Designing a minibinder for a MarR family regulator

The target is a MarR family transcriptional regulator from Actinomycetota.

Target sequence: METETAREAELASALRLSVMRLSRRMRQERSSRLTPTQTSALATLERHGPMTLGEIAAHERVQPPSMTRVIAHLAVTGLVERRPHPTDGRQVIAEVTEAGRALLEDDRRRRDEWLTDRLAELSLEEIAALNRAAPILDALAGS

Starting binder sequence: SGSSEKDRVLVLVLALEMVIFLDKVADMSPDEAREEFDRFIRNNPLLSSLSSSMTNVLREILEEFLEERES

The predicted pose of the binder on its target:
Amino acid sequence: METETAREAELASALRLSVMRLSRRMRQERSSRLTPTQTSALATLERHGPMTLGEIAAHERVQPPSMTRVIAHLAVTGLVERRPHPTDGRQVIAEVTEAGRALLEDDRRRRDEWLTDRLAELSLEEIAALNRAAPILDALAGS
Amino acid sequence: SGSSEKDRVLVLVLALEMVIFLDKVADMSPDEAREEFDRFIRNNPLLSSLSSSMTNVLREILEEFLEERES
Repeated sequence: METETAREAELASALRLSVMRLSRRMRQERSSRLTPTQTSALATLERHGPMTLGEIAAHERVQPPSMTRVIAHLAVTGLVERRPHPTDGRQVIAEVTEAGRALLEDDRRRRDEWLTDRLAELSLEEIAALNRAAPILDALAGS
Repeated sequence: SGSSEKDRVLVLVLALEMVIFLDKVADMSPDEAREEFDRFIRNNPLLSSLSSSMTNVLREILEEFLEERES
């Protein structure tokens, strides 16, 4: 029991370190100069379609004035369009443009290419270890 | 030797699965990412067989990722 708990703690530590290092490095692979908040707002519009600025702010857990500035920046750079809400002219609806979609797709492609290039650098021993994973997965699942 | 190699392979596989998952949810809201995490665990035979303590480690990694994303 103590040996199993110590083993799990060691595995957890190695896993956390490895995942967080890789994840941080992958996030550096992007073509845009957008801030994280700008990128997240843009991606939310891509996924959910047109939204009011209030809805985006609530979704992102950002203060409404801050989101107004984020959306204004995205609009000035051509990544988002703004239009009046059809029944309440005080509200603004934002929608992602083709340029906004292309930017997000390009960022995803760069991250995927980076990861693919890193996997191509694996040694034969490391590749063999990955190929042995299927029997280990079967053993864990079957027990 | 064999036991250490199995542990090394497990860490490698789990790390790759988790990194691919984090890349998938990189632009999702925190609430959506958490919903995707539950689905990810449930639908992956390796992950669904993990102890609850190991599953909690993966969940903590997700929460750390979401927190770092904001900075």

All structures and effects on binding are computed estimates, and none has been tested experimentally.

Q: What happens when the binder changes leucine 46 to tyrosine and glutamate 64 to leucine?

A: The pair is predicted to diminish binding, so the parent sequence stays. Binder Leu46, in helix 3, has no steady contact, while Glu64, in helix 4, forms a salt bridge with target Arg16 and lies against Met20. Leucine cannot pair with that charge, but the mutant has no reliable modelled position, and either mutation could be responsible.

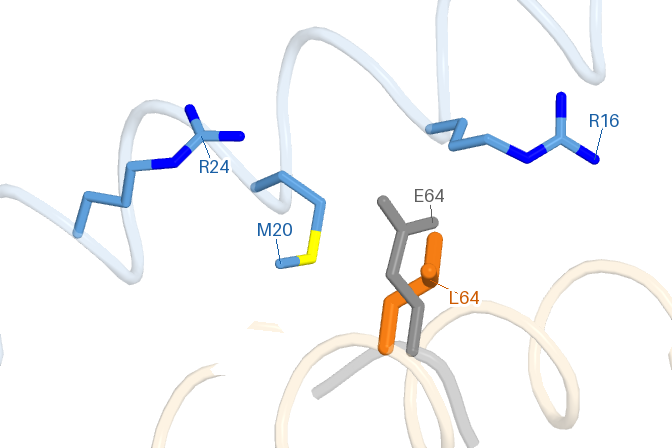
Glutamate 64 to leucine, with the old side chain gray, the new one orange, and target Arg16, Met20 and Arg24 blue. The close-ups each come from a single predicted structure, whose polar contacts are dashed; only those that persist from model to model count as bonds in the text.

Q: What does glutamate 60 to serine do in helix 4?

A: Computed binding holds level, and the mutation is not kept. A hydrogen bond to target Arg16 replaces the salt bridge, suggesting that a neutral polar partner suffices here.

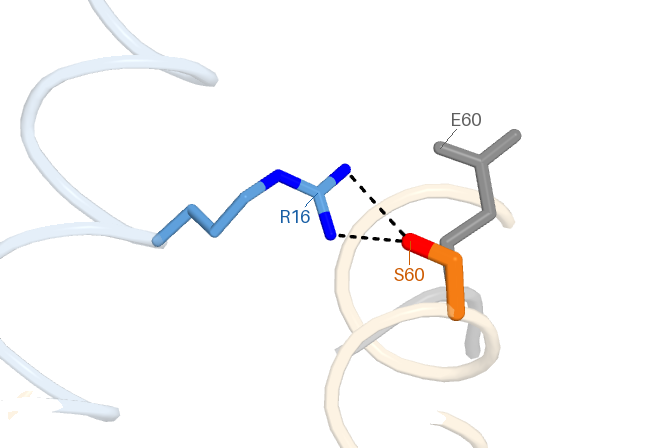
Glutamate 60 to serine, with target Arg16.

Q: How does methionine 54 to histidine fare in the same helix?

A: It underperforms in silico and is dropped. Binder Met54 only grazes target Glu8 and Leu15, and the mutant's placement is uncertain. A rigid, polar ring may fit less well than a flexible chain, though such light contacts cannot establish that.

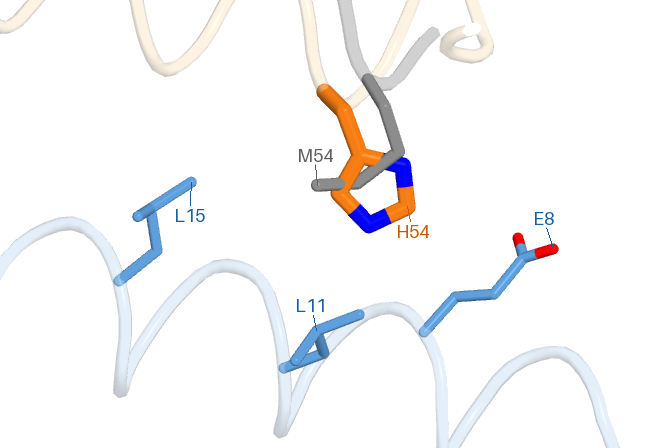
Methionine 54 to histidine, with target Glu8, Leu11 and Leu15.

Q: What about isoleucine 61 to alanine with glutamate 64 to valine?

A: This design is predicted to bind more weakly and is set aside. Binder Ile61 rests on target Leu15, Arg16 and Val19. Alanine offers less hydrophobic surface, and valine cannot make Glu64's salt bridge to target Arg16. Either loss could matter, and no dependable arrangement emerges to separate them.

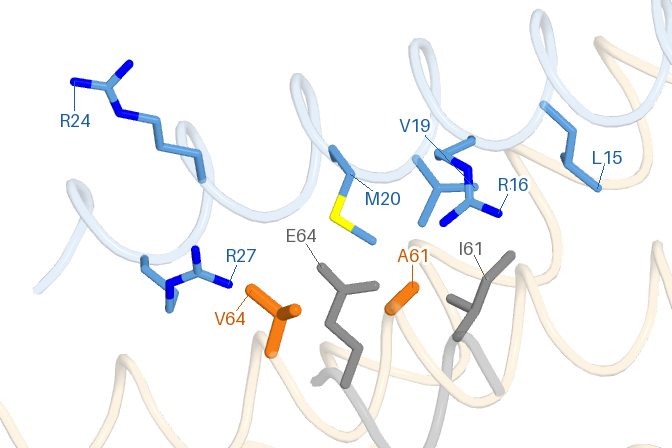
Isoleucine 61 to alanine and glutamate 64 to valine, with target residues including Leu15, Arg16, Val19 and Met20.

Q: Suppose a round combines leucine 46 to phenylalanine with glutamate 60 to arginine?

A: Computed binding goes down, and the parent sequence stands. Binder Leu46 has no steady contact to lose, while position 60 now brings a positive charge where glutamate paired with target Arg16. Repulsion would fit with neutral serine being tolerated, but the modelled complex is uncertain and phenylalanine may contribute.

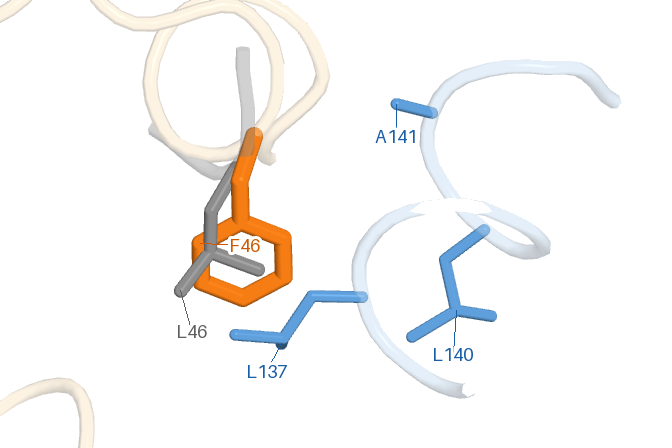
Leucine 46 to phenylalanine, with target Leu137, Leu140 and Ala141.

Q: What follows from aspartate 23 to asparagine in helix 1?

A: The mutation is predicted to boost binding and joins the parent sequence. Aspartate forms a salt bridge with target Arg111 but sits near the like charge of Asp112. Neutral asparagine hydrogen bonds to both and still lies against target Met26, so relief of repulsion is a likely explanation. Elsewhere, binder Asp27 gains a salt bridge with target Arg108, and binder Val9 leaves target Ala129.

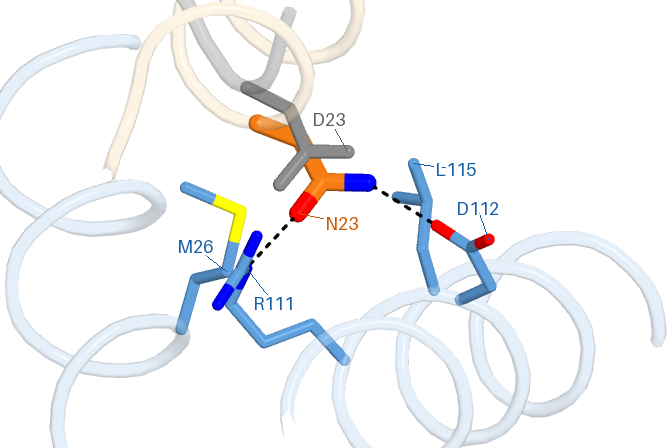
Aspartate 23 to asparagine, with target Met26, Arg111, Asp112 and Leu115.

Q: How do leucine 46 to valine and valine 57 to tyrosine perform together?

A: They underperform in silico, and neither is retained. Binder Val46 picks up target Leu137, while Tyr57, in helix 4, meets target Ala12 just as valine did. Binder Val9 gains target Ile136, but binder Val11 loses target Ala14. The large ring may crowd the neighboring helix, although this round cannot isolate its effect.

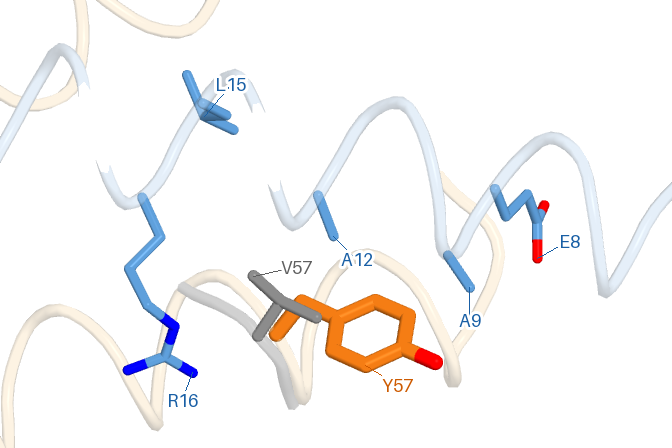
Valine 57 to tyrosine, with target residues including Glu8, Ala12 and Arg16.

Q: What is the effect of leucine 22 to glutamine in helix 1?

A: It is predicted to destabilize the complex severely and is discarded. Binder Leu22 only brushes target Val19, Ser23 and Met26, which hardly explains so large an effect, and the mutant cannot be placed with confidence. Perhaps leucine supports the binder's own fold in a way that polar glutamine cannot.

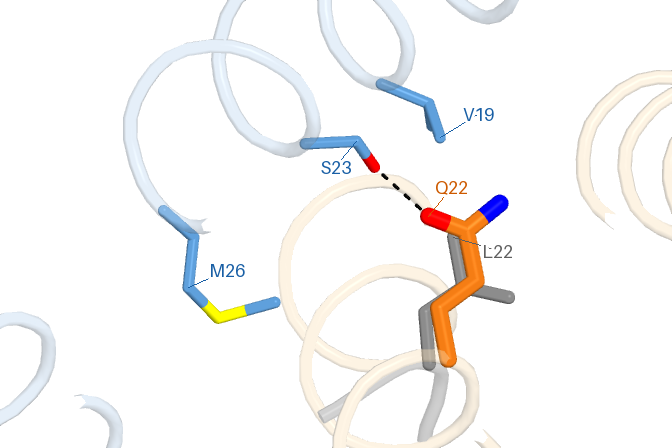
Leucine 22 to glutamine, with target Val19, Ser23 and Met26.

Q: And methionine 28 to serine, in the loop after helix 1?

A: Predicted binding is about the same, so methionine stays. Serine swaps packing against target Arg47 for a hydrogen bond to it, while binder Ser51 loses its bond to target Glu8 and binder Glu64 a salt bridge to target Arg24. Arginine's long chain and charged tip can accommodate either kind of neighbor.

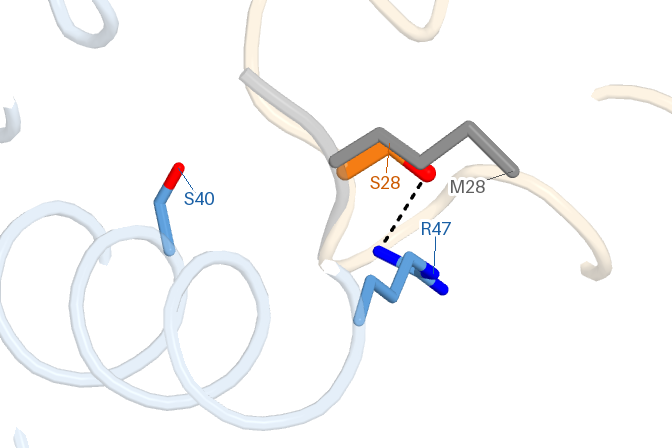
Methionine 28 to serine, with target Ser40 and Arg47.

Q: Where does serine 53 to methionine lead in helix 4?

A: It performs on a par with the parent sequence in silico and is not adopted. A hydrogen bond to target Glu8 gives way to packing against Glu8 and Ala9, apparently an even trade.

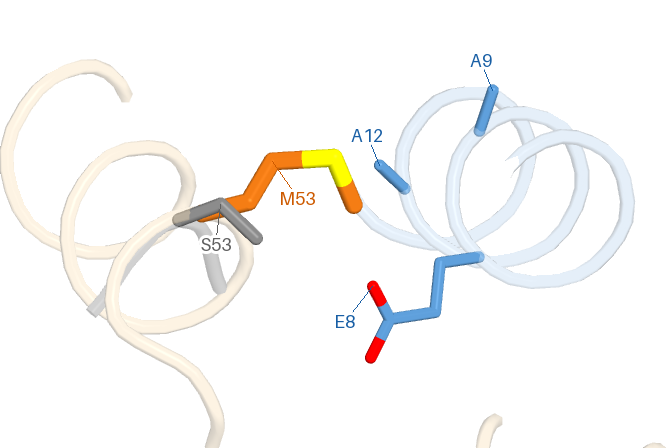
Serine 53 to methionine, with target Glu8, Ala9 and Ala12.

Q: What comes of leucine 22 to isoleucine plus aspartate 27 to methionine?

A: Computed binding goes down sharply, and both are dropped. Binder Asp27, in the loop, touches target Ala43 and pairs with Arg108, a salt bridge methionine cannot make. Isoleucine keeps position 22 hydrophobic but branches nearer the backbone. With no trustworthy placement for the mutant, the cause could be charge, shape or both.

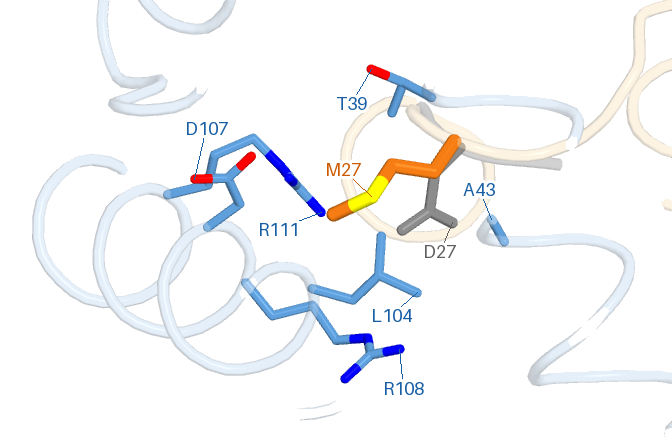
Aspartate 27 to methionine, with target residues including Ala43, Arg108 and Arg111.

Q: How about alanine 26 to tryptophan alongside valine 57 to threonine?

A: The design is predicted to bind more tightly and becomes the parent sequence. In the binder's loop, Ala26 reaches only target Arg111, whereas tryptophan also covers Met26 and Arg27. A broad aromatic ring suits methionine and arginine side chains. Binder Thr57 keeps the contact with target Ala12, while binder Ser53 and Phe65 lose target Glu8 and Ser23, respectively. Tryptophan's wider reach is a plausible cause, but the credit belongs to the pair.

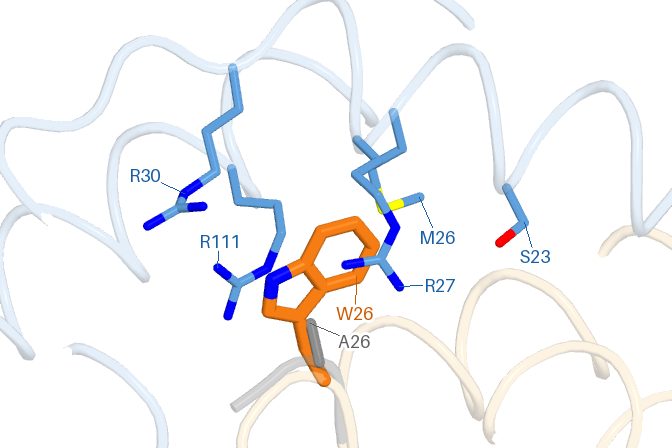
Alanine 26 to tryptophan, with target residues including Met26, Arg27 and Arg111.

Q: What does arginine 69 to aspartate do near the end of helix 4?

A: Computed binding barely moves, and arginine remains. Packing against target Arg27 becomes a salt bridge, but among other shifts the binder loses contacts at target Ala133 and Leu137. These may offset the better charge match.

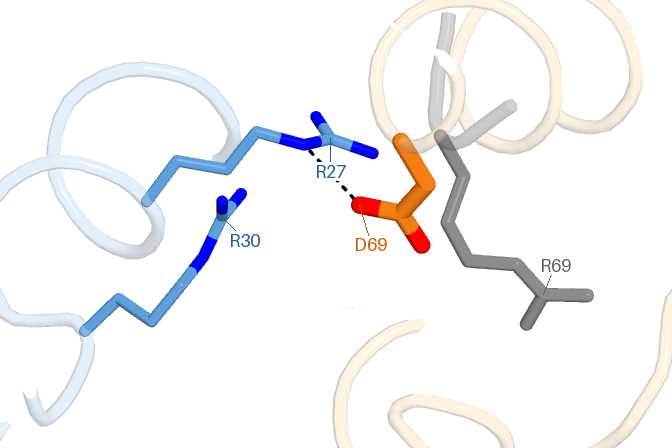
Arginine 69 to aspartate, with target Arg27 and Arg30.

Q: What if the binder takes valine 13 to serine and aspartate 31 to alanine?

A: The pair has little predicted effect and is not carried forward. In helix 1, position 13 goes from packing against target Leu137 to skimming it and Ala133. In helix 2, position 31 gives up its salt bridge with target Arg61. Neither interaction seems essential.

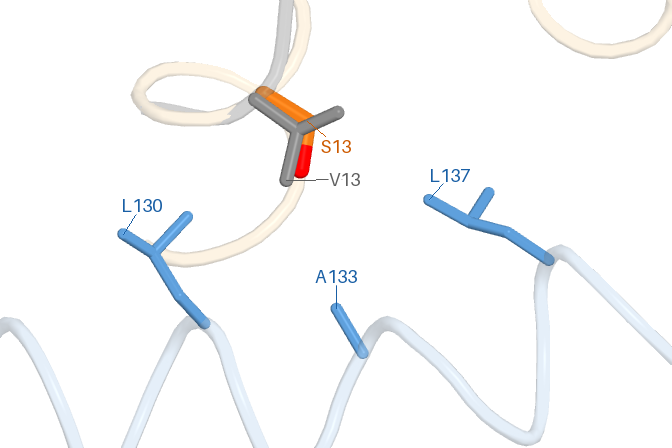
Valine 13 to serine, with target Leu130, Ala133 and Leu137.

Q: How does glutamate 32 to valine compare in helix 2?

A: It roughly ties in silico, leaving the parent sequence unchanged. Glutamate forms a salt bridge with target Arg47, hydrogen bonds to His48 and lies against His48 and His59; valine scarcely reaches His59. Exposed polar contacts compete with water, which may be why losing them costs so little.

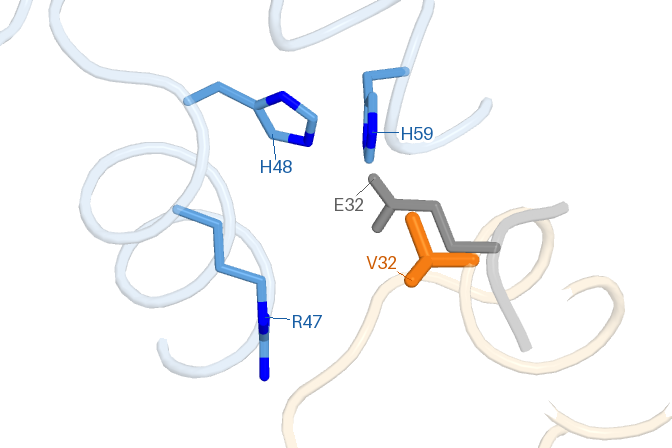
Glutamate 32 to valine, with target Arg47, His48 and His59.

Q: What happens with threonine 57 to alanine?

A: It is predicted to stabilize the complex and is kept. Both residues sit against target Ala12, and binder Glu32 loses its packing on target His48, so the contacts do not explain the gain. Alanine favors helices and may fit a close approach better, consistent with tyrosine's earlier showing in a pair.

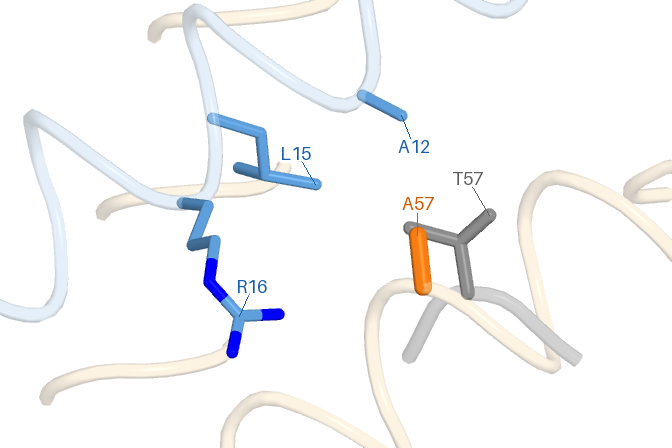
Threonine 57 to alanine, with target Ala12, Leu15 and Arg16.

Q: What results from glutamate 5 to lysine with tryptophan 26 to tyrosine?

A: These mutations are predicted to diminish binding and are left behind. Binder position 5, in helix 1, has no steady contact before or after. Tyr26 keeps target Arg27 and Arg111 and reaches Arg30, but loses Met26. That lost hydrophobic contact may matter, though the charge reversal could also act from a distance.

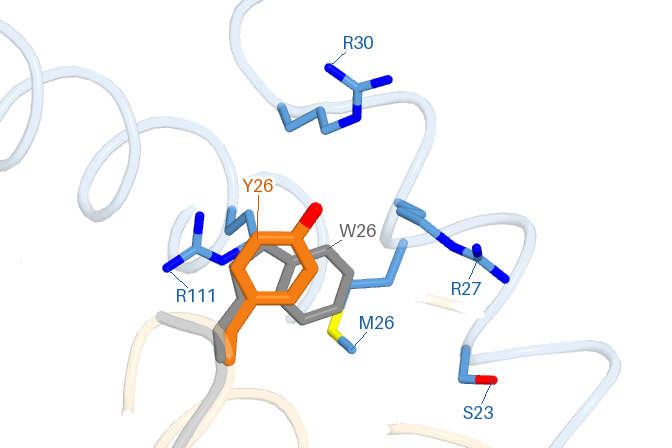
Tryptophan 26 to tyrosine, with target residues including Met26, Arg27, Arg30 and Arg111.

Q: What about valine 9 to glutamate together with methionine 28 to tyrosine?

A: The combination outperforms the parent sequence in silico and replaces it. Binder Val9, in helix 1, has no steady contact by now; glutamate forms a salt bridge with target Arg132, despite the like charge of nearby Glu125. Binder Tyr28 lies against target Arg47 as methionine did, offering an aromatic face, and binder Val19 gains target Met26. Either mutation could supply the benefit.

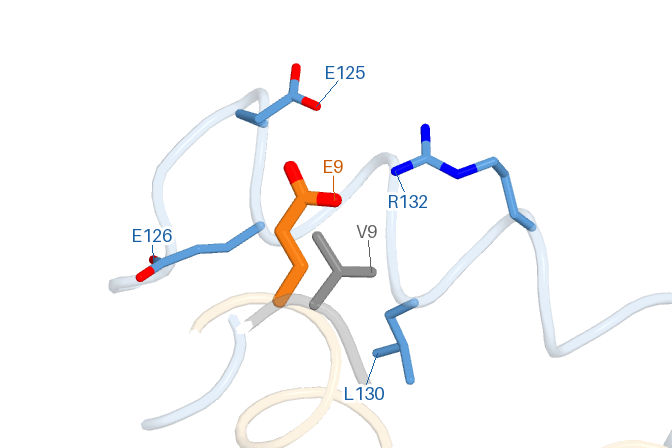
Valine 9 to glutamate, with target Glu125, Glu126, Leu130 and Arg132.

Q: How does methionine 54 to leucine fare?

A: Computed binding goes down, so methionine is retained. It now packs against target Glu8 and Leu11, whereas leucine meets Leu11 and Ala12. Binder Asn23 gains packing on target Arg111, but binder Val19 and Glu68 lose target Met26 and Met20, respectively. Taken with histidine, this suggests the site prefers a flexible, unbranched chain.

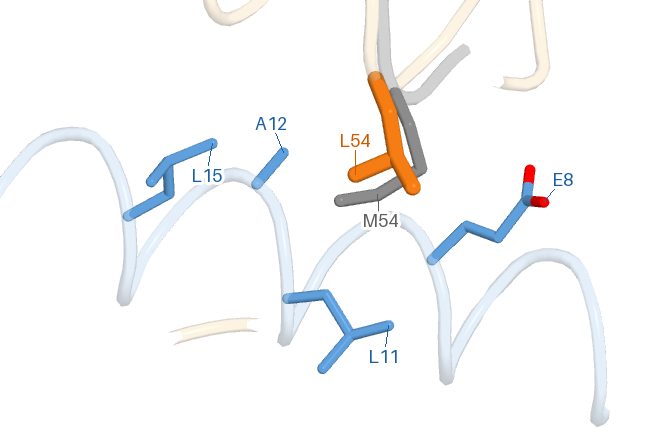
Methionine 54 to leucine, with target Glu8, Leu11, Ala12 and Leu15.

The best design overall carries valine 9 to glutamate, aspartate 23 to asparagine, alanine 26 to tryptophan, methionine 28 to tyrosine and valine 57 to alanine. It is predicted to bind far more tightly than the starting binder, with a confidently modelled interface.

Final binder sequence: SGSSEKDRELVLVLALEMVIFLNKVWDYSPDEAREEFDRFIRNNPLLSSLSSSMTNALREILEEFLEERES

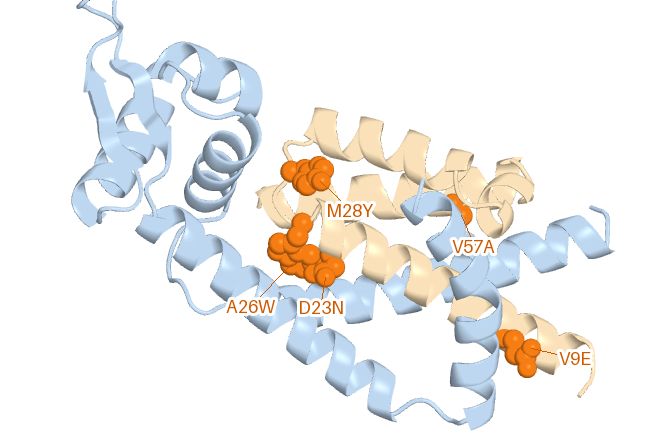
The whole final complex, with the target pale blue, the binder pale orange and side chains that differ from the start as orange spheres.

So what does this target want from a binder? The predictions favor a hydrophobic center supplied by helices 1 and 4. Binder Val11, Leu14, Met18, Val19, Met54, Leu58 and Ile61 cover target Leu11, Leu15, Val19 and Leu22, while binder Leu16 meets target Leu119 and Leu130, although most of these positions were never varied. Around that center, acidic binder residues face target arginines: Asp7 with Arg7, Glu9 with Arg132, Asp27 with Arg108, Glu60 and Glu64 with Arg16, and Glu68 with Arg24 and Arg27.

The clearest predicted preferences in the binder are neutral, polar asparagine at 23, beside target Arg111 and Asp112, and small alanine at 57, opposite target Ala12. Tryptophan at 26, glutamate at 9 and tyrosine at 28 are supported only as parts of paired changes. Positions 13, 31, 32, 53 and 69 appear tolerant.

The predictions argue for leaving binder Leu22 and Met54 alone. With less certainty, since the mutations came in pairs, they also discourage a bulky ring at 57, a positive charge at 60, a small residue at 61, and replacing the acids at 27 or 64 with hydrophobic side chains.